Target, a nuclear transport factor 2 family protein from Bacteroidota: MRTLFLIGIITVFTFSCKNNDQKTEALDTEQIENELKASIESRFFAWQKNNYETYVAGYHVDWKRWGMREDVLNTYSDMRGFWDYMKANEESQEMEINLIDYDLMGDGNVALVHYTATETFKWIGPDNQRGWKTGDIYKGILRWSDVMVKEDGKWLCIGGHRDLSQPAAKLIKLN

Starting binder, a nanobody (VHH): EVQLVESGGGVVQPGGSLRLSCVASRINLGMRAMAWYRQTPGNQRDWLATIDPFGDTNYADSVKGRFTVSRDNAKNTVYLQMNSLRPEDTALYYCRDYSGEYWGQGTLVTVSS

Structure prediction before any mutation:
């Protein structure tokens, strides 16, 4: 079984909170949805545009996430090493985010968000054991589930999980 | 502070084997590319092997087939298994993270009869 990680980390239940709209001050679900999407897009487009500072600014400093194939719980401070490796070896091309669903908790300050991220990238590193060849372009669709928290007016990813979309469960070579 | 500590060096006869270890503290190796280098007196450090965050490995031609890099994330450790050792493998061996910011102190391997 081959599982590929396109975006290291890096990094949506019912709409029951939408059905319980009581006061504008308490919950403005349309605004919150837009804020969640904007925060997610900011992180992923920062990855695409090679902007480390904007990228890590979308994550809570207490961020943790399991590696997909490793018994290691990665933390915020681990992001720099992965960033440096990937950005020396790839050139991101297209990036598309599709928000699928979300649930609000903690009086609207915590969200479980489900979304897909579709990326194309050119591999510019050496040929590797994953089958990636220098100069080839790959497309991946990853399914993400993030826990996001709102602090000081900003939505930050504090953890979650992701995998490759089924049934392919692999990158697609475009060239 | 981040530390990389190599161990497992020693004296071995030609044709012998050694396993070097590189233990990291204050960073998780699971998201890092790690590399092994060696250095003889008066020369630059030579790259030998890399293991990337996905577990893929690459080797310099001089060691391919004889050396194997691996990782045990539960122990936060990278290994270099060295087989069929030759006198020209005598050197100070270092591990390094990909970014180049962190080097270990080195562990000495001497291949002689």
């Amino acid at each position: 079984m081959r599982t590929l990680f396109l975006i290291g980390i890096i990094t949506v239940f019912t709409f029951s909170c939408k059905n319980n709209d009581q006061k504008t001050e308490a919950l403005d679900t349309e605004q919150i949805e837009n804020e969640l999407k904007a925060s997610i897009e900011s992180r992923f487009f920062a990855w695409q545009k090679n902007n480390y500072e904007t990228y890590v600014a979308g994550y809570h400093v207490d961020w943790k996430r399991w590696g997909m194939r490793e018994d290691v719980l990665n933390t915020y401070s681990d992001m720099r090493g992965f960033w440096d490796y990937m950005k020396a070896n790839e050139e991101s091309q297209e990036m598309e985010i599709n928000l699928i669903d979300y649930d609000l908790m903690g009086d609207g300050n915590v969200a479980l968000v489900h979304y897909t991220a579709t990326e194309t990238f050119k591999w510019i590193g050496p040929d590797n054991q994953r089958g990636w060849k220098t100069g080839d372009i790959y497309k991946g669709i990853l399914r993400w589930s993030d826990v996001m928290v709102k602090e000081d007016g900003k939505w930050l990813c504090i953890g979650g999980h992701r995998d490759l979309s089924q049934p392919a469960a692999k990158l697609i070579k475009l060239n | 502070e981040v530390q990389l500590v190599e161990s497992g060096g020693g004296v071995v006869q030609p044709g012998g084997s050694l396993r070097l270890s590189c233990v990291a503290s204050r960073i998780n190796l699971g998201m890092r590319a790690m590399a092994w280098y060696r250095q003889t007196p008066g020369n630059q450090r030579d790259w030998l092997a890399t293991i990337d965050p996905f577990g893929d490995t690459n080797y310099a031609d001089s060691v391919k087939g004889r050396f194997t890099v691996s990782r045990d994330n539960a122990k936060n450790t990278v290994y270099l298994q060295m087989n069929s050792l030759r006198p020209e493998d005598t050197a100070l061996y270092y591990c390094r993270d990909y970014s180049g910011e962190y080097w270990g102190q080195g562990t000495l391997v001497t291949v002689s009869s």

The site centres on a helical stretch of the target from S77 to N89, where acidic D78 and D84 lie among R80, G81 and the aromatic F82 and Y85. Target loops at G67 to T75 and D127 to W132 flank it. The nanobody's CDR1 lies against target D78, G81 and F82, its CDR2 reaches from Y85 to Q129 and R130, and its CDR3 covers D84, Y85 and A88.

Residues are numbered sequentially along each chain, without an antibody numbering scheme. All structures and binding outcomes here are computed, not measured. Each trial modifies the incumbent, meaning the best design so far, and is compared with it.

## Trial 1: M31F

Against the target, the M31F form is predicted to perform worse than the incumbent. In CDR1, M31 rests against target N74, D78 and F82, and its backbone hydrogen-bonds to that of F82. A rigid ring may fit here less easily than flexible methionine while the rest of the loop is unchanged, though the variant has no reliable pose to confirm this.

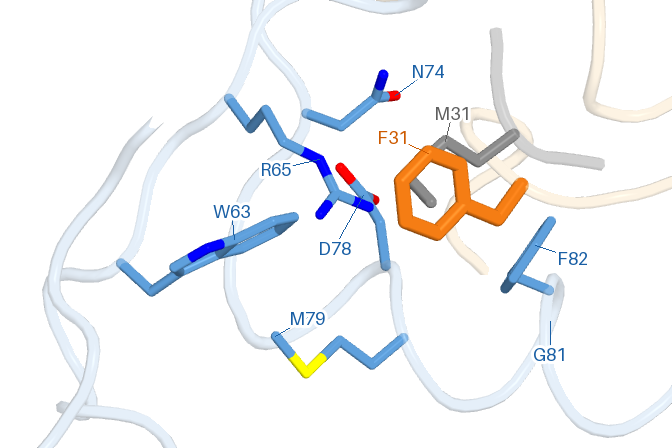
M31F near target N74, D78 and F82, with the old side chain in gray, the new one in orange and target residues in blue. In every panel, a dashed line is a polar contact in that particular model; a bond that most other predictions lack is treated as absent in the text.

## Trial 2: D56S

Per the model, binding after D56S moves downward from the incumbent. D56 in CDR2 forms a salt bridge with target R130, hydrogen-bonds to the backbone of Q129 and R130, and touches N128. The variant's placement is uncertain, but serine is shorter and uncharged, so it probably gives up much of this hold on the target loop.

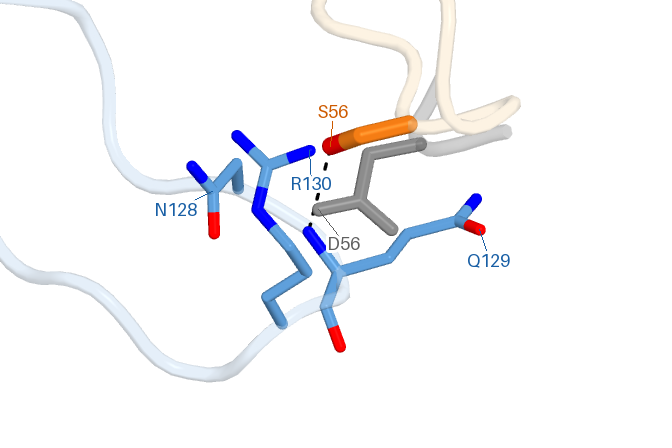
D56S beside target N128, Q129 and R130.

## Trial 3: F54P

With F54P, the binder is expected to bind far more weakly than the incumbent. The F54 ring in CDR2 nestles against target F82, M86 and R130, a largely hydrophobic patch. Proline offers much less surface and, directly after binder P53, may also distort the loop. No dependable structure emerges to separate these explanations.

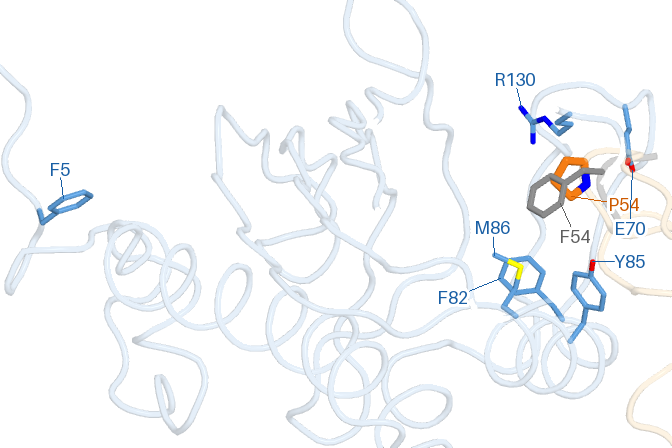
F54P among target F82, Y85, M86 and R130.

## Trial 4: D52W and Y98W

The form carrying D52W and Y98W performs worse than the incumbent in the prediction. D52 in CDR2 hydrogen-bonds to target Y85 and pairs with R130, while Y98 in CDR3 lies against target D84, Y85 and A88. Tryptophan at 52 cannot keep the salt bridge, and either large ring could crowd the helix. The new contacts are unresolved, and neither change can be blamed alone.

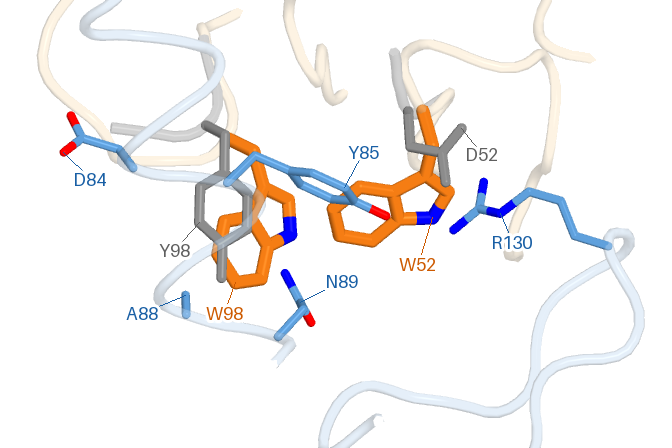
D52W and Y98W laid onto the earlier design's pose, near target D84, Y85, A88 and R130.

## Trial 5: G30A

Modelled binding after G30A moves downward relative to the incumbent. G30 in CDR1 only grazes target E70, V72 and N74, and the variant cannot be placed with confidence, so contacts do not explain the loss. The loop may need a backbone shape that glycine adopts more easily than alanine.

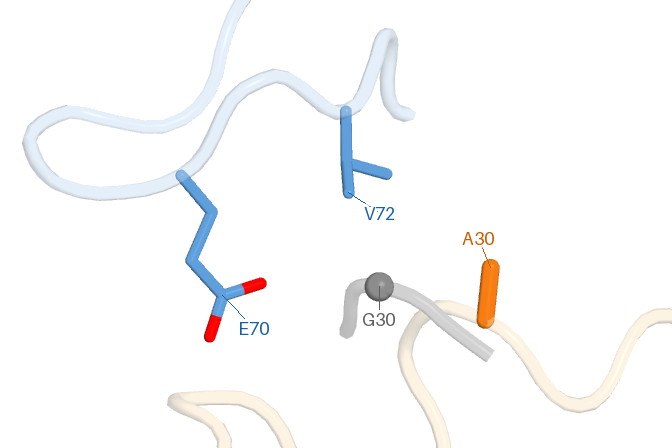
G30A next to target E70 and V72.

## Trial 6: M31F and D52P

With M31F and D52P together, predicted binding is far weaker than for the incumbent, which is still the starting design. M31 contacts target N74, D78 and F82, and binder D52 links target Y85 and R130. Proline can supply neither the side-chain hydrogen bond nor the charge of aspartate. The drop exceeds that of M31F alone, which suggests an added cost from D52P, although the pose is unreliable.

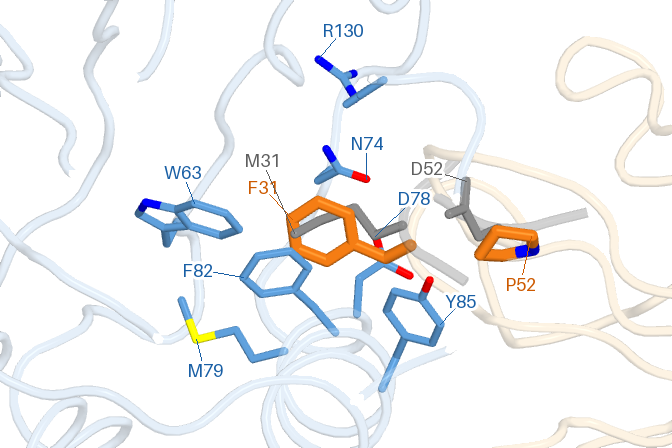
M31F and D52P with target N74, D78, F82, Y85 and R130.

## Trial 7: M31F and R32W

Against the target, the form with M31F and R32W is predicted to perform better than the incumbent, and both changes are carried forward. F31 retains methionine's contacts with target N74, D78 and F82, including the backbone hydrogen bond. Where R32 touches only target G81, W32 spreads across D78, R80 and G81 and hydrogen-bonds to D78. In CDR3, S99 gains a hydrogen bond to target D84, though binder D97 also comes close to that like charge.

Since M31F alone is a loss, R32W appears to make the difference. Its indole offers a broad face for the helix and an NH group that can donate to an acid. Whether F31 helps once W32 is present is untested.

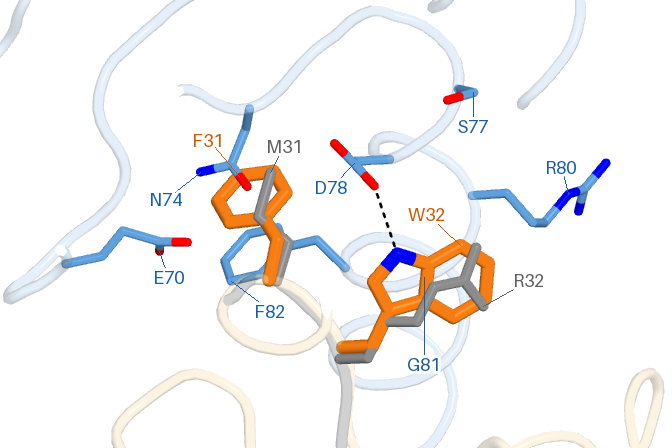
M31F and R32W against target N74, D78, R80, G81 and F82.

## Trial 8: I27D and Y98W

Per the model, binding after I27D and Y98W falls far below the new incumbent. I27 in CDR1 makes only glancing contact with target S77 and D78. Binder Y98 now rests on target Y85 and A88 and hydrogen-bonds to N89. An aspartate could be repelled by target D78, and tryptophan may be too bulky at 98. With both changed at once and no trustworthy pose, the cause stays open.

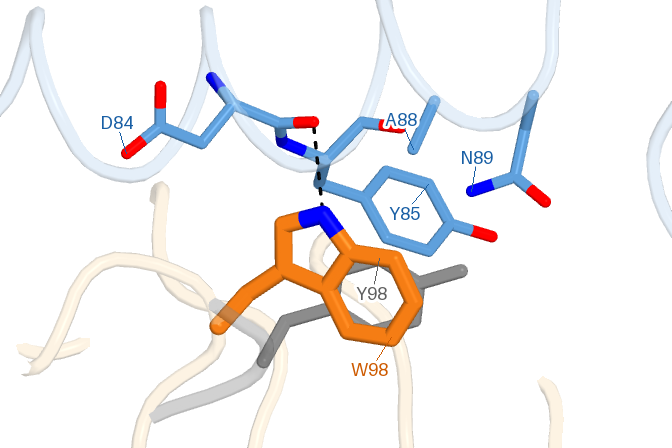
Y98W beside target D84, Y85, A88 and N89.

## Trial 9: Y98F

The Y98F binder is expected to bind more strongly than the incumbent and replaces it. Removing the hydroxyl gives up the hydrogen bond to target N89, but the ring stays against Y85 and A88 and now also meets D84. This suggests that the fit of the ring on the helix matters more than the polar bond, which may barely repay the cost of shedding water.

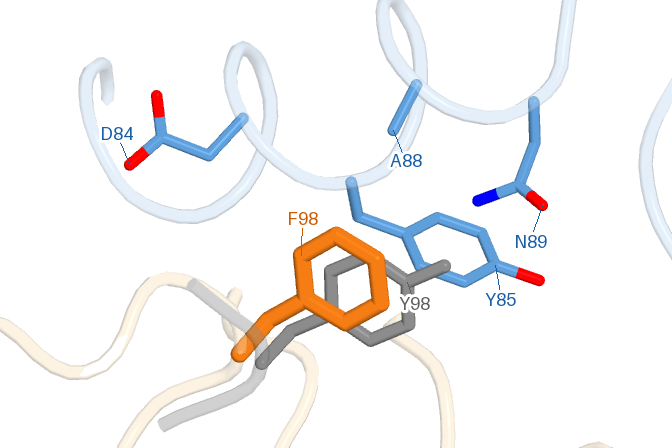
Y98F with target D84, Y85, A88 and N89.

## Trial 10: E101R

The E101R form is predicted to perform far better than the incumbent, and the change is kept. E101 in CDR3 hardly reaches target R80. R101 lies against R80 and forms a salt bridge with target D84, while elsewhere binder N28 loses its contact with target V72.

Reversing the charge probably helps because target D84 already has an acidic neighbour in binder D97 and now gains a positive partner. That apparently outweighs bringing the new arginine close to the like charge of target R80.

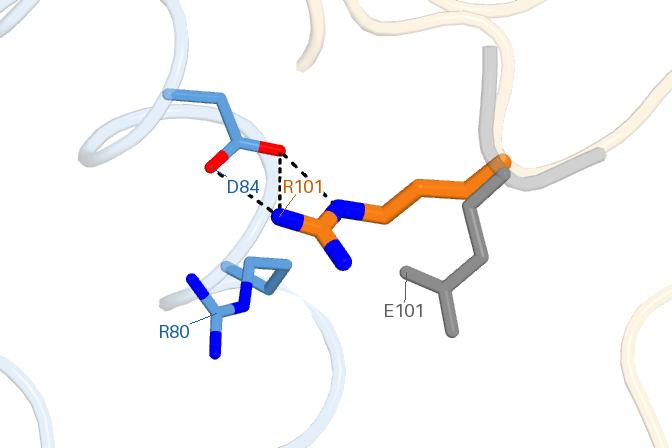
E101R near target R80 and D84.

## Trial 11: W32R and S99G

Computed binding after W32R and S99G moves steeply downward from the incumbent. The changes remove the CDR1 indole that covers target D78, R80 and G81 and the CDR3 hydroxyl that bonds to target D84. Glycine may also loosen CDR3. No convincing complex results, and this trial alone cannot divide the loss between the two.

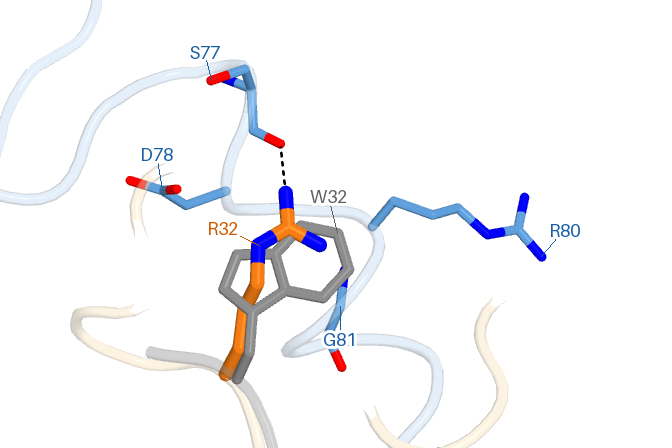
W32R beside target S77, D78, R80 and G81.

## Trial 12: P53F and F54R

With P53F and F54R, the binder is predicted to bind far more weakly than the incumbent. In CDR2, P53 sits against target F82 and Y85. Binder F54 contacts target R69, F82, Y85, M86 and R130, and its backbone hydrogen-bonds to R69. The new arrangement is uncertain, but arginine would bring a positive charge to a hydrophobic patch bordered by target arginines, and replacing proline may reshape the loop.

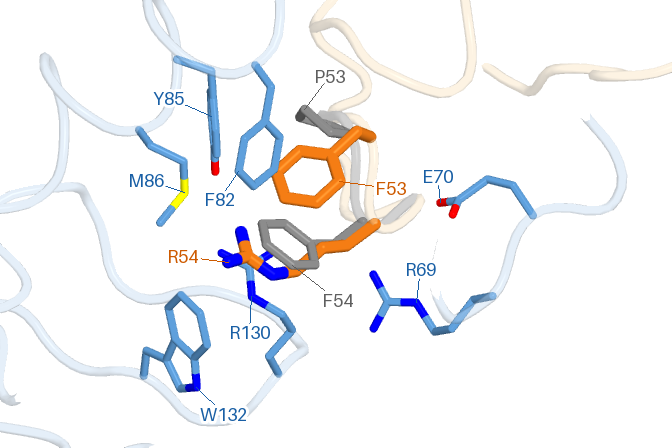
P53F and F54R laid onto the earlier design's pose, among target R69, F82, Y85, M86 and R130.

## Trial 13: I27Q and S99K

Against the target, the form with I27Q and S99K performs far worse than the incumbent in the model. Q27, like isoleucine, only brushes target S77 and D78. K99 still touches target D84 but loses serine's hydrogen bond and forms no salt bridge in return. Binder N28 also shifts its packing from target D78 to V72.

Either change could contribute, and these modest differences do not fully explain so large a drop. The lysine does illustrate that placing opposite charges together does not guarantee that they pair.

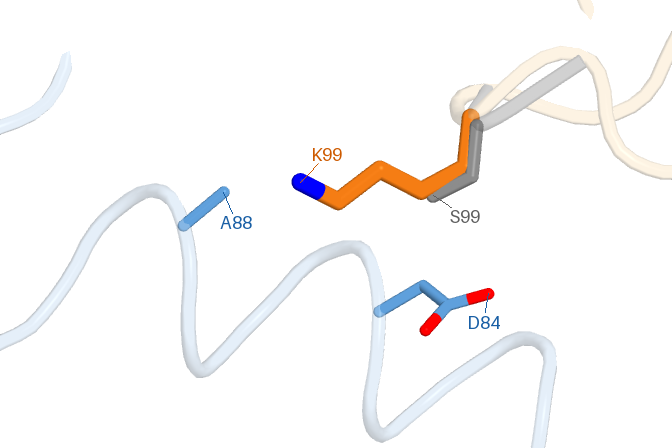
S99K next to target D84 and A88.

## Trial 14: W32Y and P53F

Per the model, binding after W32Y and P53F drops far below the incumbent. Tyrosine is aromatic and can donate a hydrogen bond, but its shape may not reproduce the fit of W32 on target D78, R80 and G81. Phenylalanine may overfill the space where compact P53 meets target F82 and Y85. The pose is unsettled, and neither change is tested alone.

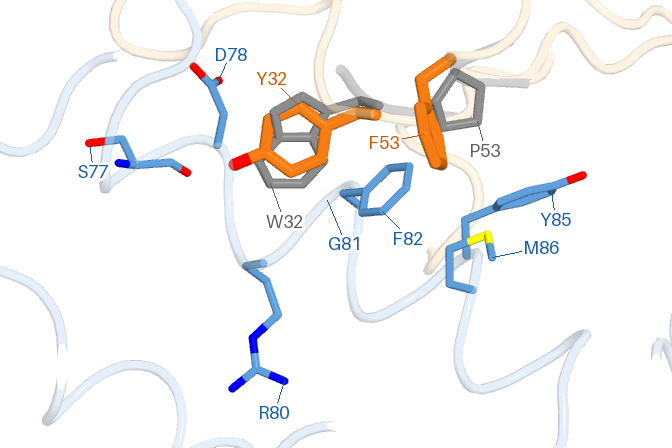
W32Y and P53F laid onto the earlier design's pose, near target D78, R80, G81, F82 and Y85.

## Trial 15: W32R

With W32R alone, the binder is expected to bind far more weakly than the incumbent. Restoring the starting residue removes the ring that lies over target D78, R80 and G81 and bonds to D78, and leaves no well-defined complex. This isolates position 32 as important. Flexible arginine probably covers the helix poorly, and it may also be repelled by target R80.

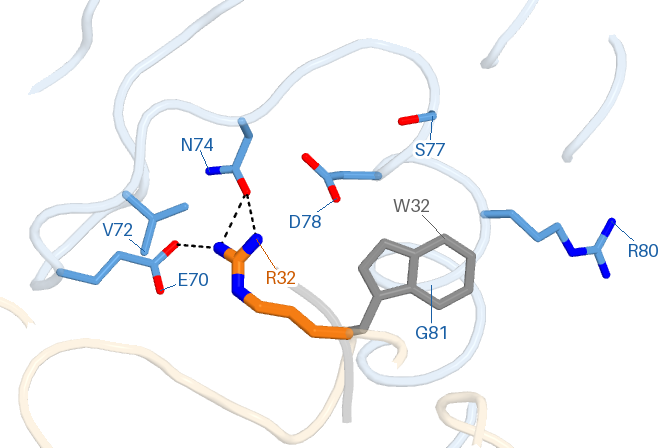
W32R with target N74, S77, D78, R80 and G81.

## Trial 16: W32H

The W32H form is predicted to perform far worse than the incumbent. Like tryptophan, histidine has a flat ring with an NH group, but it is probably too small to cover target R80 and G81 while bonding to D78. Its own contacts cannot be assigned reliably, so the need for the larger ring is an inference.

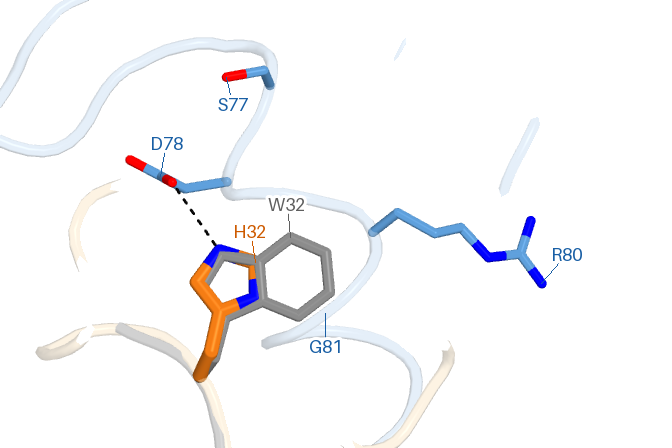
W32H near target S77, D78, R80 and G81.

## The resulting design

The best design is the one from trial 10. It carries M31F, R32W, Y98F and E101R, has a confidently modelled interface, and is predicted to bind far better than the start.

Final sequence: EVQLVESGGGVVQPGGSLRLSCVASRINLGFWAMAWYRQTPGNQRDWLATIDPFGDTNYADSVKGRFTVSRDNAKNTVYLQMNSLRPEDTALYYCRDFSGRYWGQGTLVTVSS

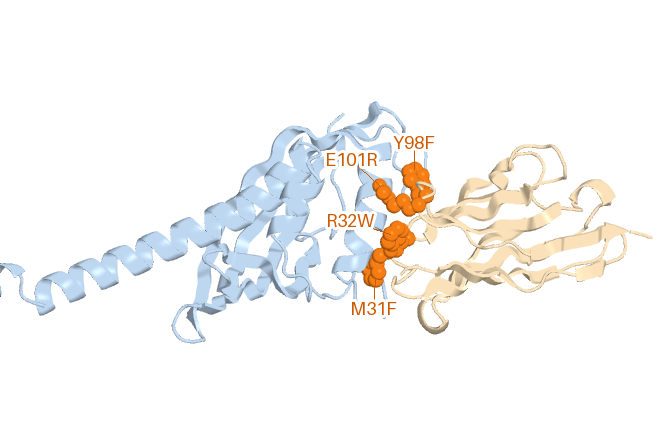
The whole final complex, with the target in pale blue, the binder in pale orange and the side chains that differ from the start as orange spheres.

## What the target wants

The predictions favor aromatic side chains along the target helix, together with partners for its acids. The clearest preferences are tryptophan at binder position 32, covering target D78, R80 and G81, and arginine at 101, pairing with target D84. At binder position 98, phenylalanine is preferred to tyrosine against target Y85 and A88. Phenylalanine at 31 is accepted alongside W32, with no evidence that it helps by itself, and the best design retains S99, which hydrogen-bonds to target D84.

The predictions also favor leaving CDR2 as it starts, with a hydrophobic ring at 54 for target F82 and M86 and an aspartate at 56 for target Q129 and R130. Binder D52 and P53 appear worth keeping, though both are changed only in combinations.

The single changes to avoid are arginine or histidine at 32, proline at 54, serine at 56 and alanine at 30. Tryptophan at 98, polar replacements for I27, and glycine or lysine at 99 occur only in pairs predicted to weaken binding, so the case against each is less certain.